Side-chain recognition between a nanobody and an N-acetyltransferase domain-containing protein

The target, an N-acetyltransferase domain-containing protein or one domain of it: MVRLERLRPDHADALLAFERENRAYFARTVPDRGDTFFTPDGFAARLRSLLTEQGLGVCHFHVLIDDEDRLIGRVNLMDVEDGSAELGYRVGESAAGKGVATAAVGAMCELAARAYGLSALTAITTLDNLASRTVLERNAFTPTGELTVDSRPGIAYRRAL

The starting binder, a 119-residue nanobody: EVQLVESGGGLVQAGGSLRLSCAASGFTIHRHGMGWYRQAPGKQRVVVASISSYGLKLYANSVKGRFTISRDNAKNTVYLQMNSLKPEDTAVYYCARQLRPWSPEAKSWGQGTQVTVSS

Co-folded model of the target and the binder:
Amino acid sequence: MVRLERLRPDHADALLAFERENRAYFARTVPDRGDTFFTPDGFAARLRSLLTEQGLGVCHFHVLIDDEDRLIGRVNLMDVEDGSAELGYRVGESAAGKGVATAAVGAMCELAARAYGLSALTAITTLDNLASRTVLERNAFTPTGELTVDSRPGIAYRRAL
Amino acid sequence: EVQLVESGGGLVQAGGSLRLSCAASGFTIHRHGMGWYRQAPGKQRVVVASISSYGLKLYANSVKGRFTISRDNAKNTVYLQMNSLKPEDTAVYYCARQLRPWSPEAKSWGQGTQVTVSS
């Protein structure tokens, strides 16, 4: 069982530890965030920026917590506007392949409709990221077109809420 | 008030390069998806490049490997480097603050800058 918690300042230490622990794992599929992000001061500045943006209502950031109170992922809505937002998520290596990402995205879709009043979500991933595409399709996202993501073939998705 | 001012368009021979710039004011570009759109004569305006608020770069397949979007947060400016230009790239190019990454819709538009590629 997993739950979403809206990003708070007191998540700072656990979130930095999570990002440090999974740095190499995430770099396999997405660009690395750079050394500055992983320093205490760099992370504190980034977290402050995220909390400011969240307070303005342009995004909704969440951490994913397991039933042992461990931070195991992030699930975010970005570019909130006109009843719609882009979904992004990442789940740590220790929780991968256990249905956690599918459940987390499902919970986010429910929260987006009920708590945030959104009518649609979008998402973008690479064509070869079969895990991400499976998670999205299991959560009723449907393809809306192909594009290039950085330098790789990609695909966009949308779900009505 | 949000303003987007494009520059860098012009006439160029096929195979040439141009760099478009979009200076933004009235908002902070790194908090938003930003995009370049183009409208060829008699065609709909279409997105050709996007950069998300978190740095993900997206391109139409027709410009893959030739166009590069980037931004300079300190200058609040978005760029489109266009290489290996073809006559079919001829269009008015618009900078936009996007509603979402890769959206056909935008919240704010620049005035546009003409790019003409001669054969």

The site had two main parts. One was an acidic stretch of strand and loop, from target M78 to E86, with the target's helical E53 nearby. The other ran from target L147 to D150, where the binder's CDR2 paired backbone to backbone and laid leucines against nonpolar side chains.

All structures and binding outcomes described here were computed, and none was measured. Numbering is sequential along each chain and follows no antibody scheme, and residues belong to the binder unless marked as the target's. Each mutant was made from the baseline, the best design up to that point.

1. R31Y+Y59I+K107D greatly weakened predicted binding relative to the starting design. R31 in CDR1 had rested against target E53, Y59 in CDR2 had paired with target T148, and K107 in CDR3 had formed a salt bridge with target E81. The mutant could not be placed reliably, so its contacts were unknown. Making the binder more negative beside an acidic surface was a plausible cause, but no single swap could be blamed.

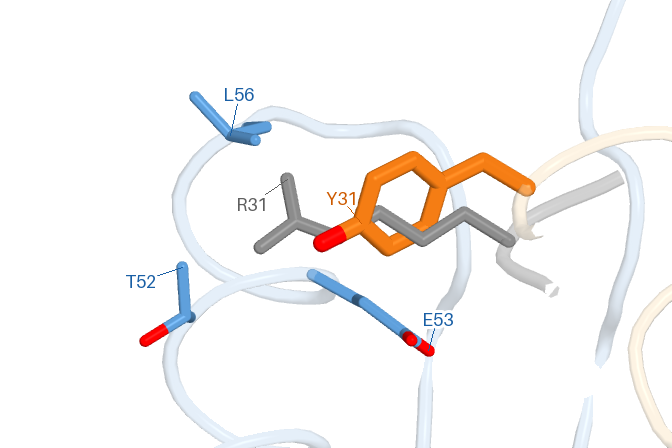
R31Y near target T52, E53 and L56, with the old side chain in gray, the new one in orange and target residues in blue. Dashes in these pictures mark polar contacts in a single prediction; only those that persist from model to model count as bonds in the text.

2. Introduced into CDR2, S53R gave an improved predicted affinity. Serine had only grazed target M78 and D79, whereas arginine formed salt bridges with target E53 and D79. Its long reach and broad charged tip apparently outweighed the loss of the hydrogen bond from Y54 to target E86 and of P101's packing against target D79. The mutant became the baseline.

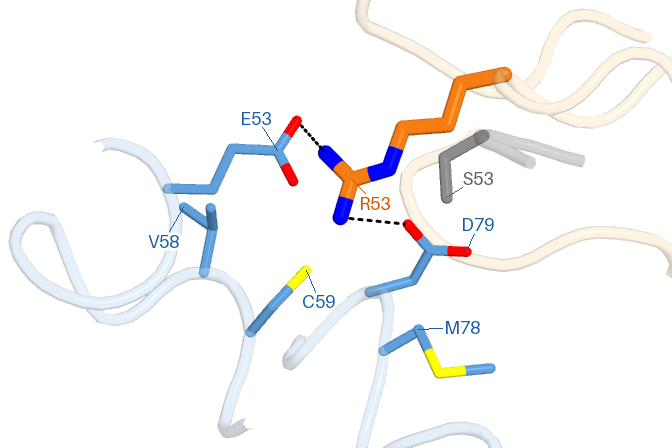
S53R among target E53, V58, C59, M78 and D79.

3. For G33P+R100K+K107A, the predicted outcome was a gain of affinity. In CDR1, proline settled against target D79, where glycine had made no lasting contact. In CDR3, a loosely engaged R100 gave way to a lysine that hydrogen-bonded to the backbone of target D79, E81 and S84 and to that serine's side chain. Such a cluster of oxygens suits a compact ammonium group. A107 gave up the contact with target E81, while R97 gained a salt bridge to it. This mutant alone could not apportion the credit, and all three swaps were carried forward.

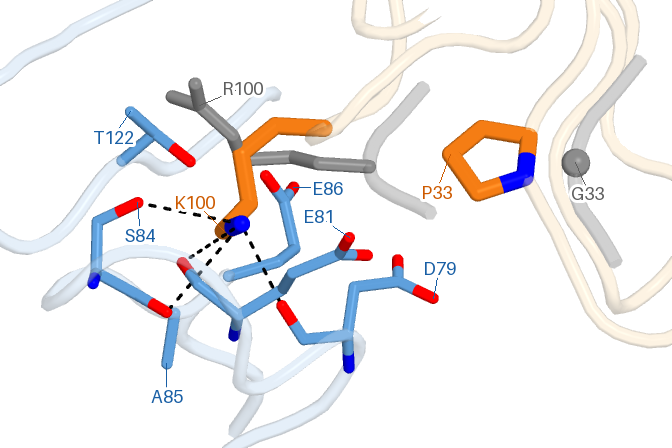
R100K and G33P with target D79, E81, S84, A85 and E86.

4. Judged against the baseline, L56E+Y59V conferred greatly diminished binding in the model. Both CDR2 positions kept their partners: E56 still lay against target V149, and V59 retained the packing and backbone bond with target T148. However, the new carboxylate sat close to target E86 and D150, and L99 lost contact with target D82. Charge repulsion probably contributed, though it could not be separated from the loss of the tyrosine.

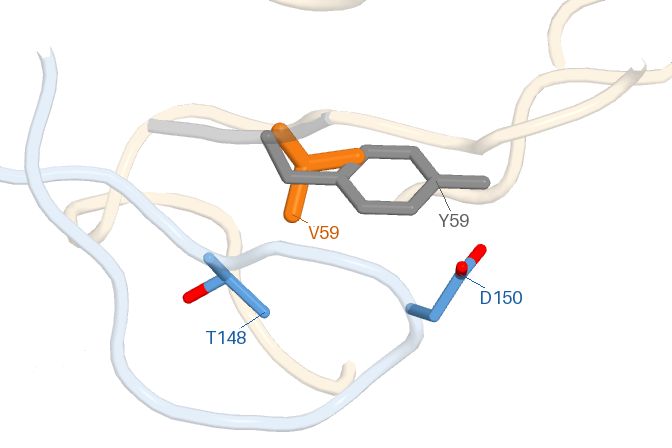
Y59V beside target T148 and D150.

5. K57T, it seemed, left predicted affinity far lower. This CDR2 residue had held target D150 through its backbone, and threonine preserved that bonding while adding a hydrogen bond of its own. The contacts therefore did not explain the loss. Lysine's positive charge may have mattered at longer range on this acidic surface.

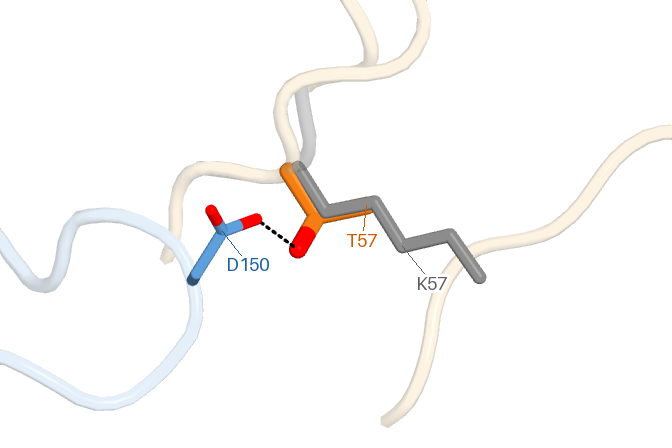
K57T beside target D150.

6. Y59S+K100N was computed to weaken binding sharply relative to the baseline. S59 kept the backbone pairing with target T148 but no longer packed against it. N100 still hydrogen-bonded to target S84 and the backbone of target D79, but lost lysine's other backbone bonds and its packing. A short, neutral amide probably filled this niche poorly, although either swap could have driven the loss.

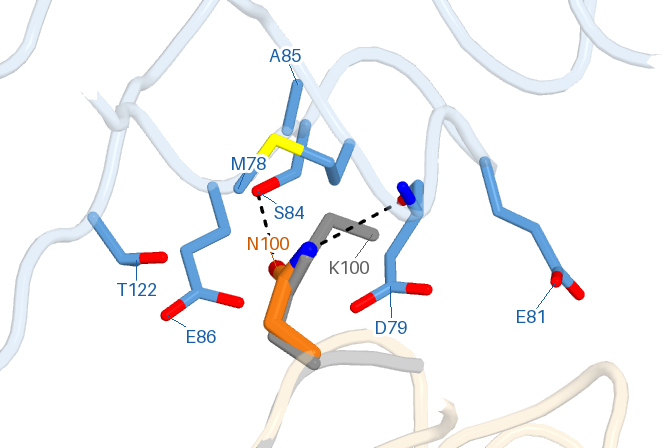
K100N among target D79, E81, S84, A85 and E86.

7. Introduced together, Y54T+L99Q+K100F gave a severely compromised predicted affinity. In CDR2, T54 lost the tyrosine's contact with target M78. In CDR3, Q99 only brushed target E81 and D82, against which leucine had packed. F100 leaned on target T122 and lost the lysine's hydrogen bonds, which a phenyl ring cannot donate. Each swap removed something, so the cost may have been shared.

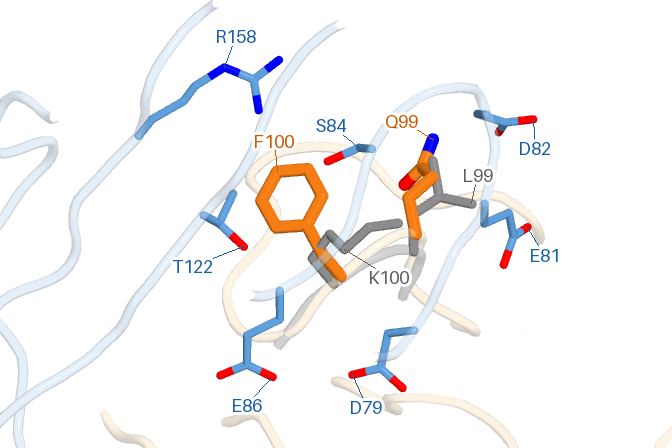
K100F and L99Q with target D79, E81, D82, S84 and T122.

8. For P101A, the prediction was essentially no change in affinity. The CDR3 proline had rested on target E86, while alanine only skimmed target E86 and I124. Neither the ring's packing nor its restraint on the loop appeared essential. The baseline was retained, with its proline.

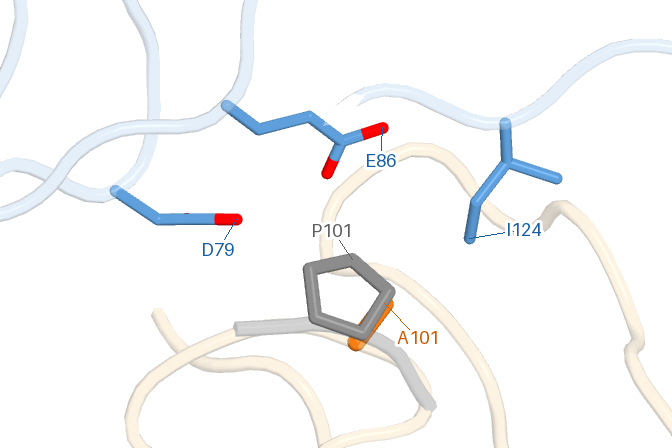
P101A near target D79, E86 and I124.

9. Compared with the baseline, R53T+R97K+L99I conferred much poorer modelled binding. T53 lost the salt bridges to target E53 and D79, and K97 in CDR3 lost the one to target E81. I99 stayed against target E81 but left target D82. The swaps were not separated, but position 97 suggested that conserving a charge need not conserve a salt bridge, since reach and geometry also count.

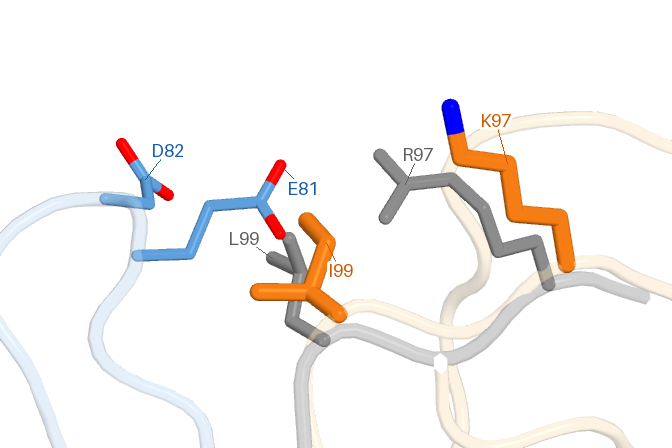
L99I and R97K beside target E81 and D82.

10. H32K+R53K+Y54V appeared to leave computed affinity far lower. Position 32 in CDR1 had no stable contact before or after. K53 kept the salt bridge to target D79 but not to target E53, and V54 lost touch with target M78. Elsewhere, P33 came away from target D79 and L99 from target D82. Lysine seemed unable to span the acids as arginine had, though its share of the loss was uncertain.

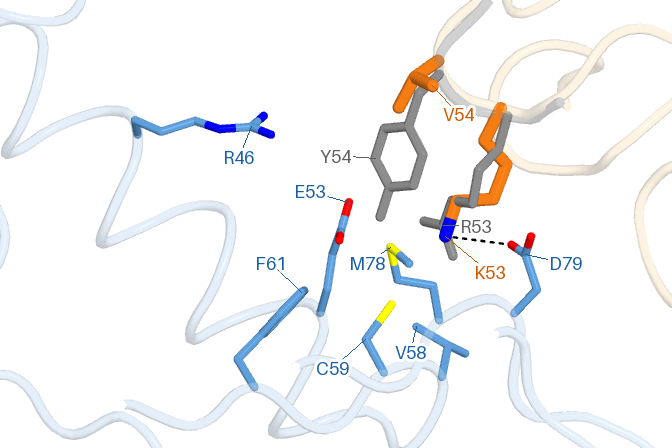
R53K and Y54V among target E53, C59, F61, M78 and D79.

11. R53Y greatly weakened predicted binding relative to the baseline. Arginine had bridged target E53 and D79, and with tyrosine in its place no trustworthy arrangement of the complex emerged. This lone swap tied the loss to position 53, and suggested that bulk and a hydroxyl group could not stand in for positive charge between carboxylates.

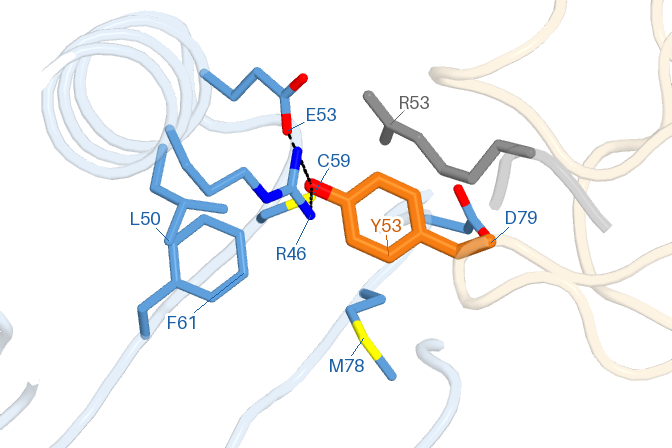
R53Y with target R46, L50, E53, M78 and D79.

12. Placed in the binder alone, Y59E gave a heavily compromised predicted affinity. Glutamate kept both the backbone bond and the packing with target T148. L56 gained contact with target D150, while L99 lost contact with target D82. These small shifts did not account for so large a loss. The added negative charge near target D150, the missing aromatic ring, or both may have been responsible.

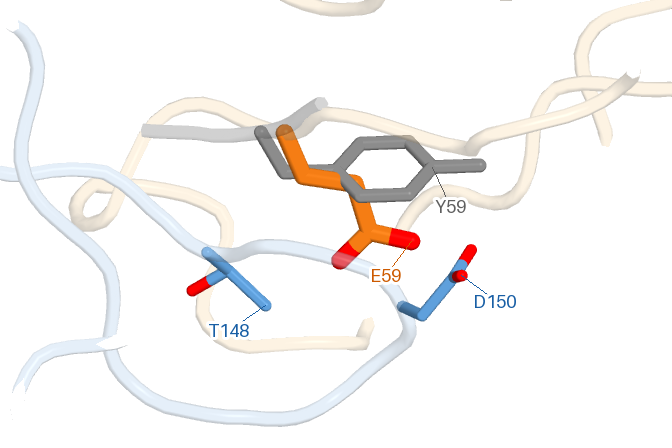
Y59E beside target T148 and D150.

13. For K100R, the predicted outcome was a loss of affinity. Restoring the original arginine preserved the hydrogen bonds to target D79, E81 and S84, but packing against target D79 disappeared, as did L99's contact with target D82. The reversion isolated one swap from mutant 3 and supported a contribution from lysine. Since the charge was the same, the niche probably favored lysine's smaller tip.

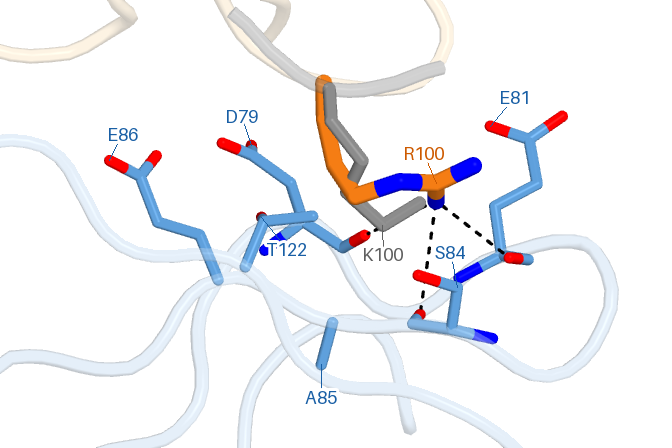
K100R among target D79, E81, S84, A85 and E86.

14. Judged against the baseline, Q98A+P101A conferred improved predicted binding. Position 98 in CDR3 had no persistent target contact as either residue, and A101 exchanged proline's packing on target E86 for glancing contacts. Because P101A alone had been neutral, the gain pointed to Q98A or to the combination. The contacts offered no explanation, although a change in the loop's preferred shape was possible. Both swaps entered the baseline.

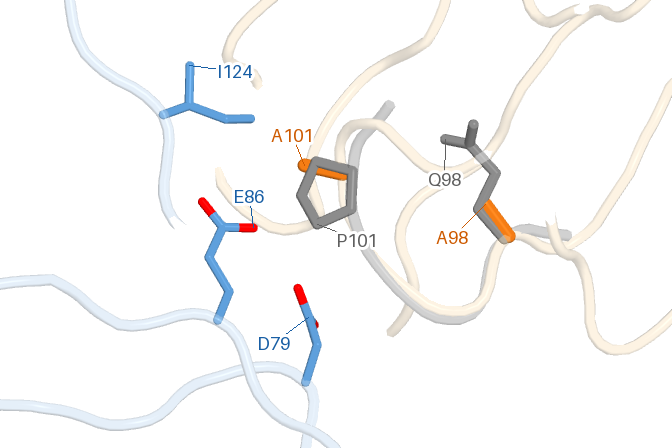
P101A and Q98A with target D79, E86 and I124.

15. P33N, it seemed, left modelled affinity lower. Asparagine replaced proline's packing against target D79 with a hydrogen bond. Meanwhile, R97 lost its salt bridge to target E81, L99 its contact with target D82, and K100 its bond to the backbone of target S84. The rigid CDR1 proline may have helped to seat CDR3, a service that the new hydrogen bond did not replace.

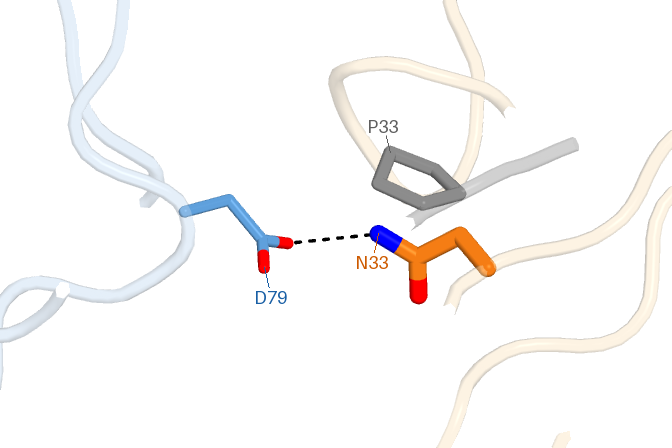
P33N beside target D79.

16. Y54L+L56D+A107F was predicted to weaken binding severely relative to the baseline. L56 had packed against target V149, while Y54 and A107 had only grazed target M78 and E81, respectively. The mutant had no dependable pose from which to read new contacts. As in mutant 4, an acid at position 56 accompanied a large loss, which was consistent with repulsion, but again other swaps came with it.

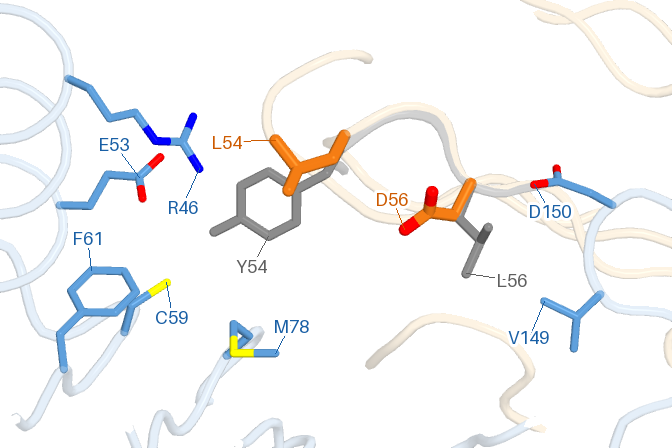
Y54L and L56D, with the mutant laid onto the baseline's pose, near target E53, M78, V149 and D150.

17. For K100R+A107M, the computed outcome was a loss of affinity. Arginine kept lysine's hydrogen-bond partners and even added packing against target E86, while M107 made no lasting contact. However, R97 lost its salt bridge to target E81 and L99 its contact with target D82. The result echoed mutant 13, suggesting that arginine was accommodated at its neighbors' expense, and the methionine's effect remained unresolved.

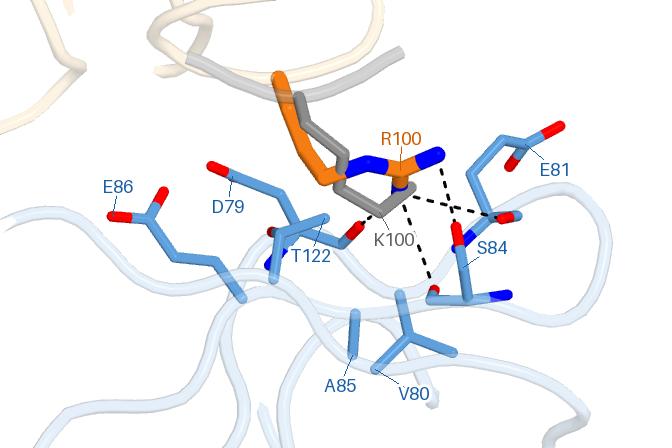
K100R with target D79, V80, E81, S84, A85 and E86.

The best design overall was mutant 14, which carried G33P+S53R+Q98A+R100K+P101A+K107A. It was predicted to bind far better than the starting nanobody, and its interface was modelled with confidence.

Its sequence: EVQLVESGGGLVQAGGSLRLSCAASGFTIHRHPMGWYRQAPGKQRVVVASISRYGLKLYANSVKGRFTISRDNAKNTVYLQMNSLKPEDTAVYYCARALKAWSPEAASWGQGTQVTVSS

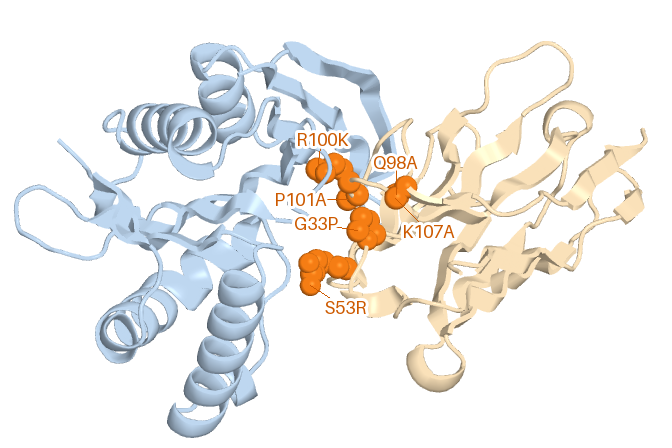
The whole final complex, with the target in pale blue, the binder in pale orange and the side chains that differ from the start as orange spheres.

On the acidic part of this target, the predictions favored positive charges of particular shapes. Position 53 did best with arginine, which spanned target E53 and D79, whereas position 100 did best with lysine, nested against the backbone of target D79, E81 and S84. Proline was preferred to asparagine at position 33, against target D79. Single swaps supported each of these choices. The salt bridge from R97 to target E81 and the packing of L99 against target E81 and D82 also accompanied the better designs, though neither position was tested alone. Alanine was acceptable at positions 98, 101 and 107.

Along target L147 to D150, the favored designs kept the backbone pairing of K57 and Y59, the nonpolar contacts of L56, L58 and W102, and the framework contacts of N61 and K64. Lysine at 57 and tyrosine at 59 were preferred even where replacements preserved the backbone bonds. The predictions argued against adding acids at 59 and probably at 56, against removing the positive charge at 53 or 57, and against treating lysine and arginine as interchangeable.